# Minibinder mutations against a polyketide cyclase

Our target is a polyketide cyclase from Luteolibacter luteus.

Target sequence: MEAGWSLSFVRLEALLRDLREIVTSRVFPAPRAVLFEAFRNPQQLVSWWGPKGFRNTFDVFEPKSGGRWRFTMHGPNGTCYPNEKDFIAVVPEERIVFKHIDPVHGFRMTMIYQDEAGGTRLTWRMRFESEEQSAKMADLIAEKNEENFDRLEEHLMHSGMLAG

Starting minibinder: SRALRKYVDEDGFSRFELEGADSEKEKEFVRLLEEAYRYPREGKMAEAQKTLLRLLDEEGLPEAIRDEVLKKLVMIMGF

Predicted starting complex, target first:
């Protein structure tokens, strides 16, 4: 089954719903449990989270409803970006929801894991507090989310977790 | 179309040079961009955001500077 139909539908839905929401979606050749664990396990997540060229150091990572996520993203030039997020929901193999608290713009991330075509469709719905801000950055944010998905795929490949 | 060159000076701060023009307004845009890059080094993310948003509202902002402003906004937003 071609993922193109599902991806096109998800992109159309984002366009029709709310300009404050940026949707990124991809089918990964791995089971939901594998992808979910890649996020839930901080030893894995530190290796793939963020745009290309970023490293992570985690201070607090409590992936459960009401849990906290406090970490620093280290940019390629040495700049540190402290980051505060709160988990709203963590439903094993199905859904992760968190709020980005600090710095700067608040947004809500909803990560959805669905079986598709012998793998998993992972969908990231990023909903911003301000339509004006999200519209100005939408193309670049989508690009960075695709980079992050590339890093996730590379992580799974290097760990021998991709299904054949 | 006009290139924006980025380099790190001897004190470790990001510097920018916009090719082709030297107007006082464009020099001010570059200065504000450099200021916005310094704020995160001091943990001042809100100040960086304010400066970058001010730049986005400027008439005549060169495309290369606009692109860099947007990149920095996304980076200070985090993930």
């Amino acid at each position: 089954m071609e993922a193109g139909w599902s991806l096109s539908f998800v992109r159309l839905e984002a366009l029709l719903r709310d300009l404050r929401e940026i949707v990124t979606s991809r089918v990964f050749p791995a089971p939901r449990a594998v992808l979910f664990e890649a996020f839930r396990n901080p030893q894995q997540l530190v290796s793939w989270w963020g745009p290309k060229g970023f490293r992570n150091t985690f201070d607090v990572f409590e992936p459960k409803s009401g849990g906290r996520w406090r970490f620093t993203m280290h940019g390629p030039n040495g700049t540190c970006y402290p980051n505060e997020k709160d988990f709203i929901a963590v439903v094993p193999e199905e859904r992760i929801v968190f709020k980005h608290i600090d710095p700067v713009h608040g947004f809500r991330m909803t990560m959805i894991y669905q079986d598709e075509a012998g793998g998993t469709r992972l969908t990231w719905r990023m909903r911003f507090e301000s339509e004006e801000q999200s519209a100005k950055m939408a193309d670049l944010i989508a690009e960075k989310n695709e980079e992050n998905f590339d890093r996730l795929e590379e992580h799974l490949m290097h760990s021998g977790m991709l299904a054949g | 179309s006009r290139a924006l060159r980025k380099y790190v000076d001897e004190d470790g701060f990001s510097r920018f040079e916009l090719e082709g023009a030297d107007s006082e307004k464009e020099k001010e845009f570059v200065r504000l961009l450099e200021e916005a890059y310094r704020y995160p080094r001091e943990g001042k993310m809100a100040e960086a955001q304010k400066t970058l948003l001010r730049l986005l509202d400027e008439e005549g902002l060169p495309e290369a500077i606009r692109d860099e402003v947007l990149k920095k906004l996304v980076m200070i937003m985090g993930f």

Every structure and binding effect we discuss is a computed prediction, and none has been measured.

## The binder's third helix and tail

We begin with G78T/F79Y in the binder's C-terminal tail. As a result of these mutations, predicted affinity holds. Threonine restricts a flexible backbone and tyrosine adds a hydroxyl to the terminal ring, but neither this variant nor the starting design can be placed reliably on the target. The start remains the parent sequence, meaning the best design so far, on which each trial builds.

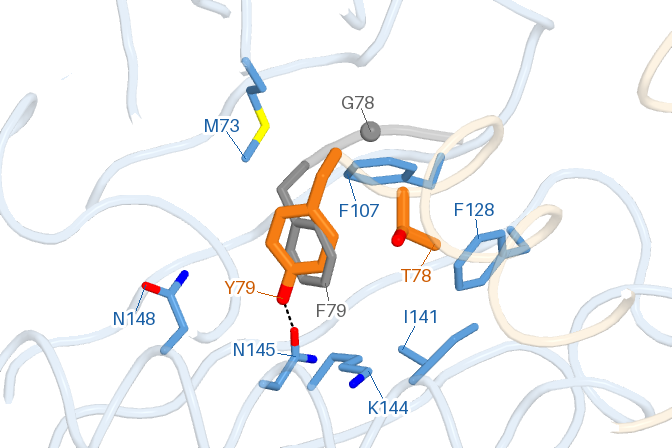
G78T/F79Y is shown near the target's F107, I141 and K144, with old side chains gray, new ones orange and target residues blue. The close-ups each come from a single predicted structure, whose polar contacts are dashed; some don't hold up in repeat predictions, and the text doesn't count them.

Next comes M77Y/F79L. Its predicted effect on binding, judged against the parent sequence, is neutral. In effect, an aromatic ring moves from the tail to the end of helix 3. The binding position stays uncertain, so we keep neither mutation.

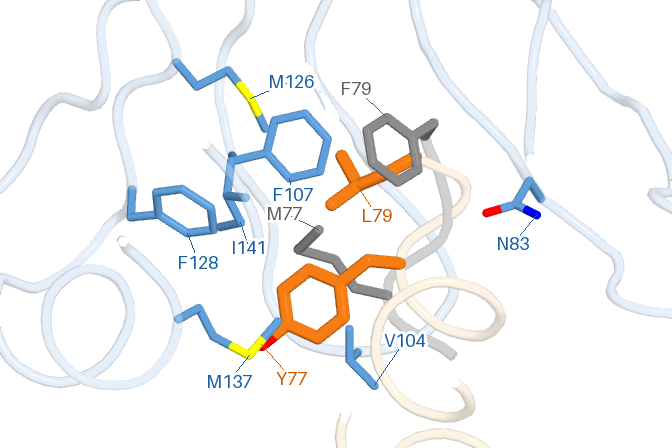
M77Y/F79L is shown with the target's V104, F107, F128 and M137.

Now take S14Y/I76V/F79K, which is a predicted setback. It enlarges a side chain on strand 2, trims one on helix 3 and puts a charge in place of the terminal ring. With no dependable model of either complex, contacts cannot tell us why it fares worse.

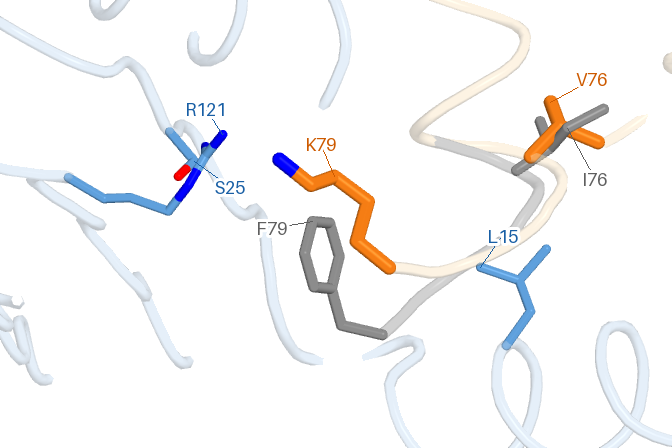
I76V and F79K are shown with the target's L15, S25 and R121, the old binder overlaid on the new pose.

With K72R/I76P, computed affinity decreases. Arginine preserves the positive charge, whereas proline lacks the amide hydrogen that a helix normally uses. Disruption of helix 3 is a plausible cause, though the binder's placement is again unresolved.

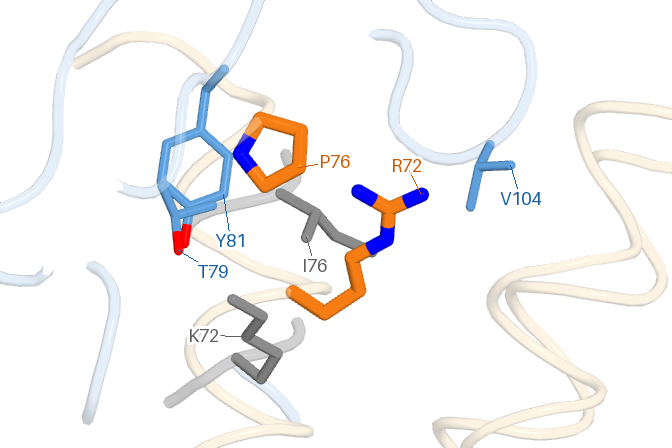
K72R/I76P is shown beside the target's T79, Y81 and V104.

The modelled effect of V74L/M75Y is neutral. Both mutations enlarge hydrophobic side chains on helix 3, yet the added bulk brings no convincing fit to the target, and we leave them behind.

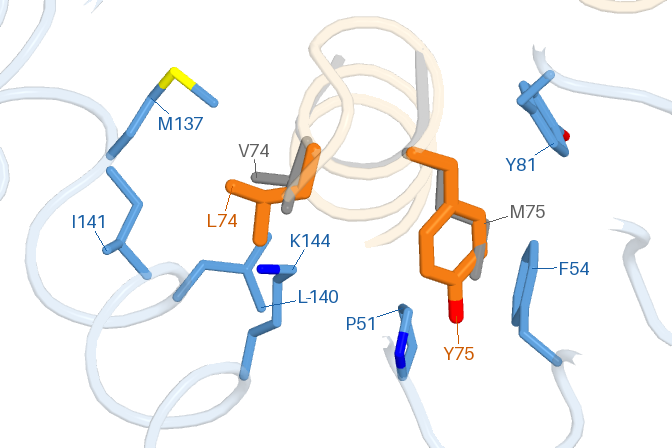
V74L/M75Y is shown among the target's P51, F54, Y81 and L140.

For L73P/M75L/G78F, the prediction is a setback. Another proline enters helix 3, a leucine replaces methionine, and a large ring replaces the tail's glycine. Backbone strain could be responsible, but we have no trustworthy contacts to check.

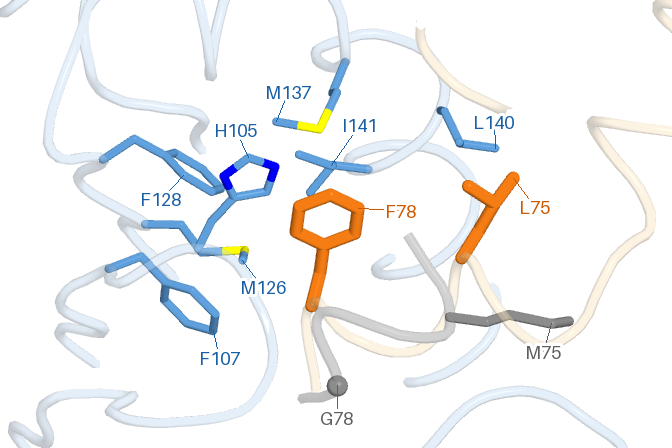
M75L and G78F are shown near the target's H105, F107 and M137.

## Helix 2 and the rest of the binding face

We turn to Q49Y/F79M, and as a result of this pair, predicted affinity increases. A well-defined complex appears. On binder helix 2, Y49 rests against the target's V104 and H105 and hydrogen-bonds to that histidine. In the tail, M79 nestles against the target's M126 and I141, where a flexible hydrophobic chain may fit more easily than a rigid ring. We cannot divide the credit from this trial, and both mutations enter the parent sequence.

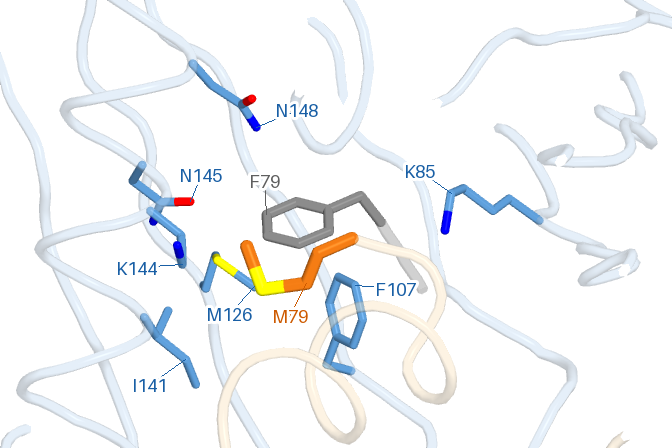
F79M is shown with the target's F107, M126, I141 and K144.

The predicted effect of Y49M/L70M/M79F, judged against this new parent, is a large reduction. The binder's placement becomes uncertain again. We have altered three contact points at once: Y49 at the target's V104 and H105, L70 at its L140, and M79 at its M126 and I141. All three replacements are hydrophobic, which suggests that shape matters as well as greasiness.

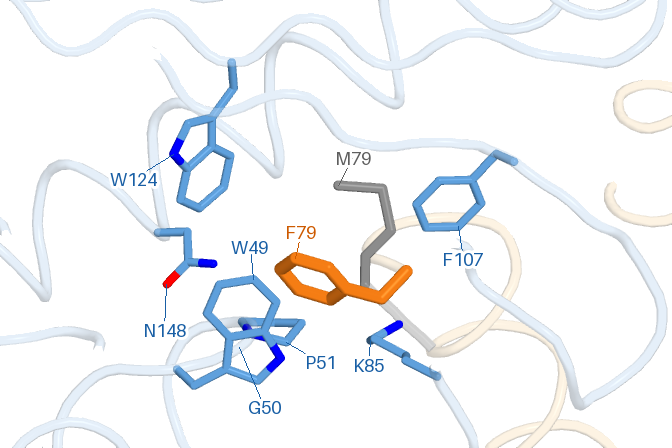
M79F is shown near the target's W49, K85, F107 and W124.

Y7E/R41K comes out as a neutral change in the predictions. These binder positions, on strand 1 and helix 1, make no consistent target contact before or after, which probably explains the indifference. Binder M77 picks up a contact with the target's H105, but the parent sequence stays.

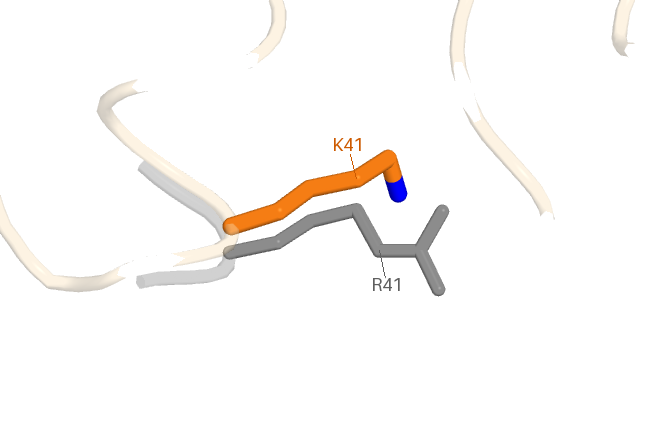
R41K is shown with no target residue close enough to draw.

Under P40T/Y49Q/D57Y, predicted affinity holds. Binder position 40 only grazes the target's T79 either way. Q49 still touches target V104 but loses H105, while Y57 trades a salt bridge with target K136 for packing against E132 and K136. We keep none of these, but notice that position 49 is back to its starting glutamine. That hints that M79 drove the earlier gain, although the other mutations could be compensating here.

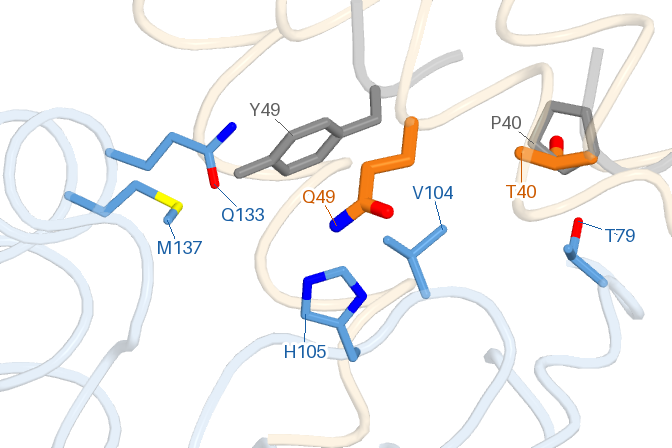
P40T and Y49Q are shown with the target's T79, V104 and H105.

## Along helix 3 and into the tail

The computed effect of K71M/V74I is neutral. Binder K71 only brushes the target's L140 and K144, and methionine settles against K144. At position 74, isoleucine retains target L140 and exchanges K144 for I141. These look like swaps between comparable contacts, and they are not carried forward.

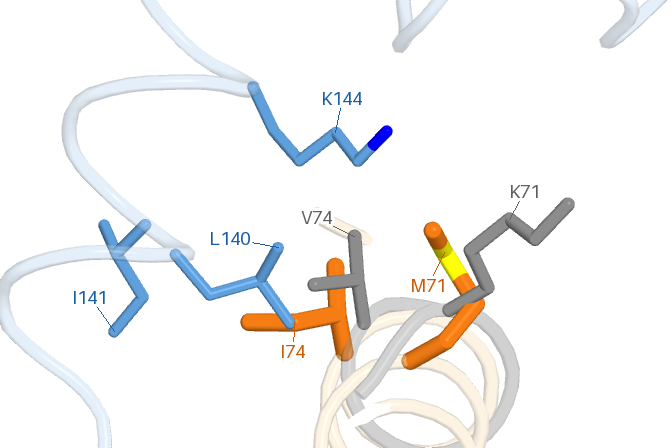
K71M/V74I is shown against the target's L140, I141 and K144.

In sum, D57A/K71A/G78S is predicted to be neutral too. The alanines give up the salt bridge to target K136 and the light contacts of K71. In the tail, G78's backbone hydrogen bond to target K85 gives way to serine lying against I141.

The whole binder shifts. Its V74 gains the target's M137 and I141 but loses K144, and its M75 gains P51. Meanwhile M77 loses a backbone hydrogen bond to target H100, and M79 leaves M126. Gains and losses apparently cancel, so the parent sequence stands.

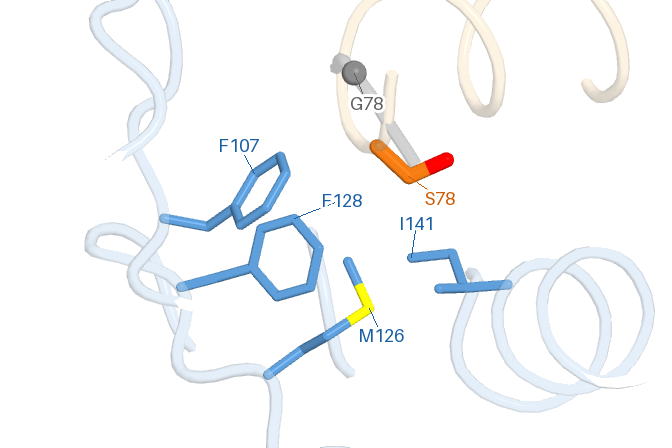
G78S is shown with the target's F107, M126, F128 and I141, the old binder overlaid on the new pose.

With K71R/K72Y, modelled affinity decreases, and the complex is no longer well defined. In the parent sequence, K72 both lies against the target's Y81 and hydrogen-bonds to it, a double role suited to lysine's long chain and charged tip. Since position 71 has tolerated methionine and alanine, losing K72 is the likelier cause, though that is an inference.

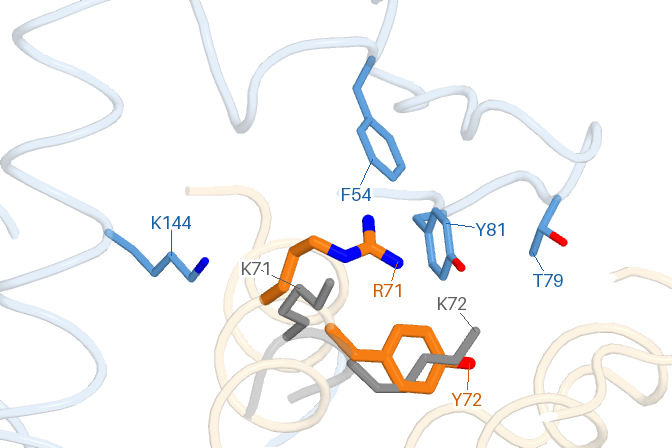
K71R/K72Y is shown near the target's F54, Y81 and K144.

The effect of G78L/M79Q on predicted binding is a reduction, again with no reliable placement. Glycine may let the tail bend toward its hydrogen bond with target K85 in a way that leucine resists. Glutamine puts a polar amide where methionine met the target's hydrophobic M126 and I141. Either change could cost us.

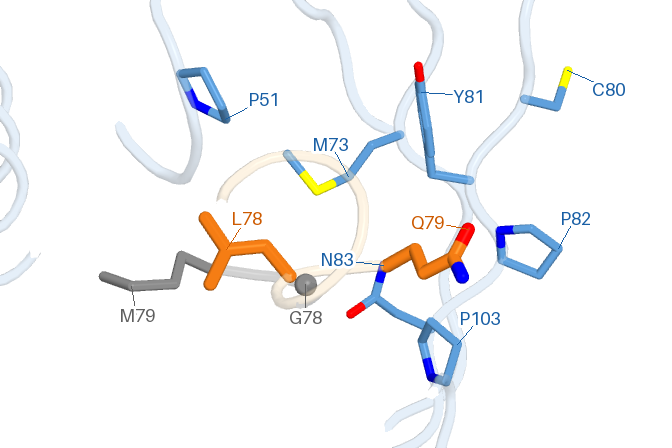
G78L/M79Q is shown near the target's P51, Y81 and N83, the variant overlaid on the earlier design's pose.

Our computed verdict on L70Y/K72V is a setback, and the binding position is uncertain. Tyrosine is bulkier than the leucine that met target L140, while valine lacks both the reach and the hydrogen-bonding group that K72 offered target Y81. Every replacement of K72 has accompanied a decline, though always alongside another mutation.

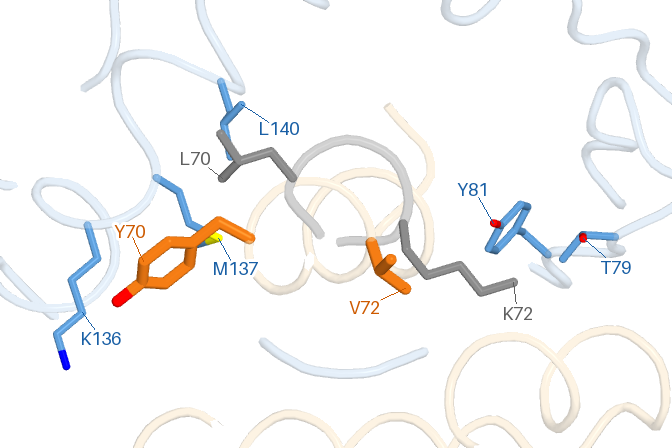
L70Y/K72V is shown with the target's Y81, K136, M137 and L140.

Now consider K6E/L73Y/V74S. As a result of these mutations, predicted affinity increases greatly. Binder L73 touched the target's M137. Tyrosine keeps that contact, extends to L140 and I141, and hydrogen-bonds to H105, so its ring and its hydroxyl both find partners. Position 74 moves from the target's L140 and K144 to P51, and E6, where lysine had no steady partner, just reaches target N77.

Elsewhere, binder P40 now leans on target Y81, L56 meets M137, and R66 forms a salt bridge with E143, while binder M77 lets go of F128 and M137. Y73 is the most persuasive explanation, but no variant isolates it. All three mutations join the parent sequence.

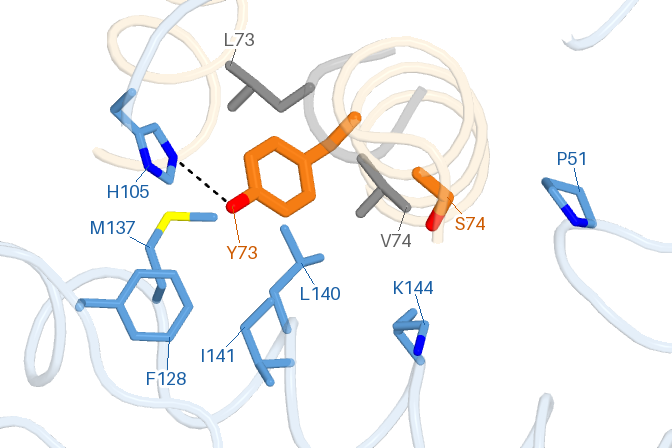
L73Y and V74S are shown among the target's P51, H105, M137, L140 and I141.

## Around the target's N77 and Y81

The predicted effect of P40A/M75A, judged against the parent sequence, is an improvement. On helix 1, alanine keeps proline's contact with target Y81. On helix 3, M75 touched the target's P51, F54, M73 and Y81, and alanine retains only F54 and Y81.

Why would less contact help? Binder E6 now hydrogen-bonds to target N77, and R41 to that residue's backbone, so the smaller side chains may let this edge sit closer. We carry both mutations forward.

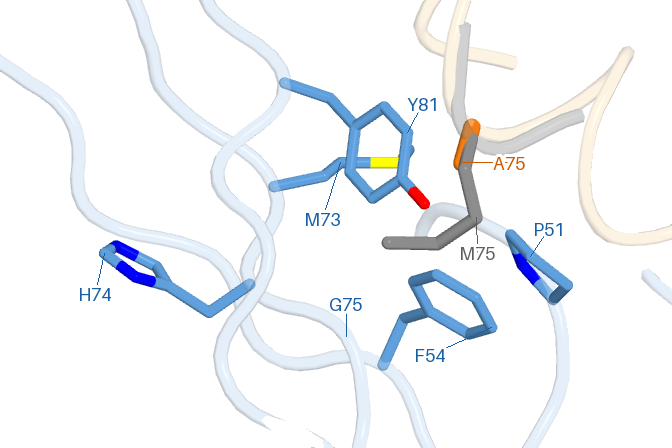
M75A is shown beside the target's P51, F54, M73 and Y81.

A3R/R41K amounts to a neutral predicted change. Binder position 3 stays clear of the target. R41 hydrogen-bonds to the target's T79 and the backbone of N77, whereas the shorter lysine only skims N77, G78 and T79. Those bonds appear dispensable, and the parent sequence is retained.

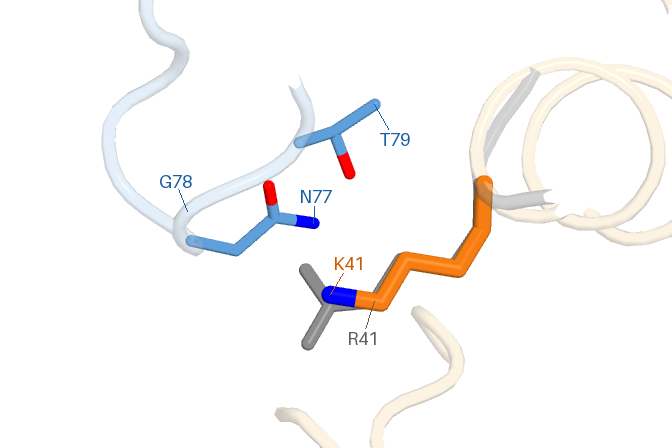
R41K is shown next to the target's N77, G78 and T79.

## What this target asks of a binder

The best design carries K6E/P40A/Q49Y/L73Y/V74S/M75A/F79M. It is predicted to bind far better than the start, with a confidently modelled interface.

Its sequence is: SRALREYVDEDGFSRFELEGADSEKEKEFVRLLEEAYRYAREGKMAEAYKTLLRLLDEEGLPEAIRDEVLKKYSAIMGM

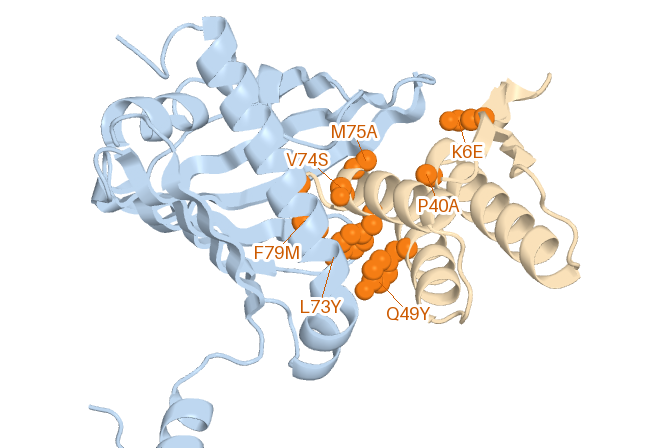
The whole complex is shown with the target pale blue, the binder pale orange and side chains that differ from the start as orange spheres.

The predictions favor an interface carried by the binder's third helix and tail. Position 73 suits a tyrosine that covers the target's M137, L140 and I141 while hydrogen-bonding to H105, with L56 and L70 extending that hydrophobic patch. Position 79 suits a flexible methionine among the target's F107, M126, I141 and K144. Beside it, binder G78 hydrogen-bonds through its backbone to target W49 and K85. Binder M77 does likewise to K85 and H100, and also contacts V104, H105 and F107.

Around the target's P51, F54 and Y81, the models favor small side chains at binder positions 40, 74 and 75, together with lysine at 72. Polar contacts complete the rim, with binder E6 and S14 reaching target N77 and R66 pairing with E143. Positions 41, 49, 57 and 71 appear more forgiving.

The predictions argue against proline in helix 3, replacing L70 or K72, bulk at 78, and a polar or aromatic residue at 79. Because these mutations all come in groups, each preference is an inference from the combinations tried.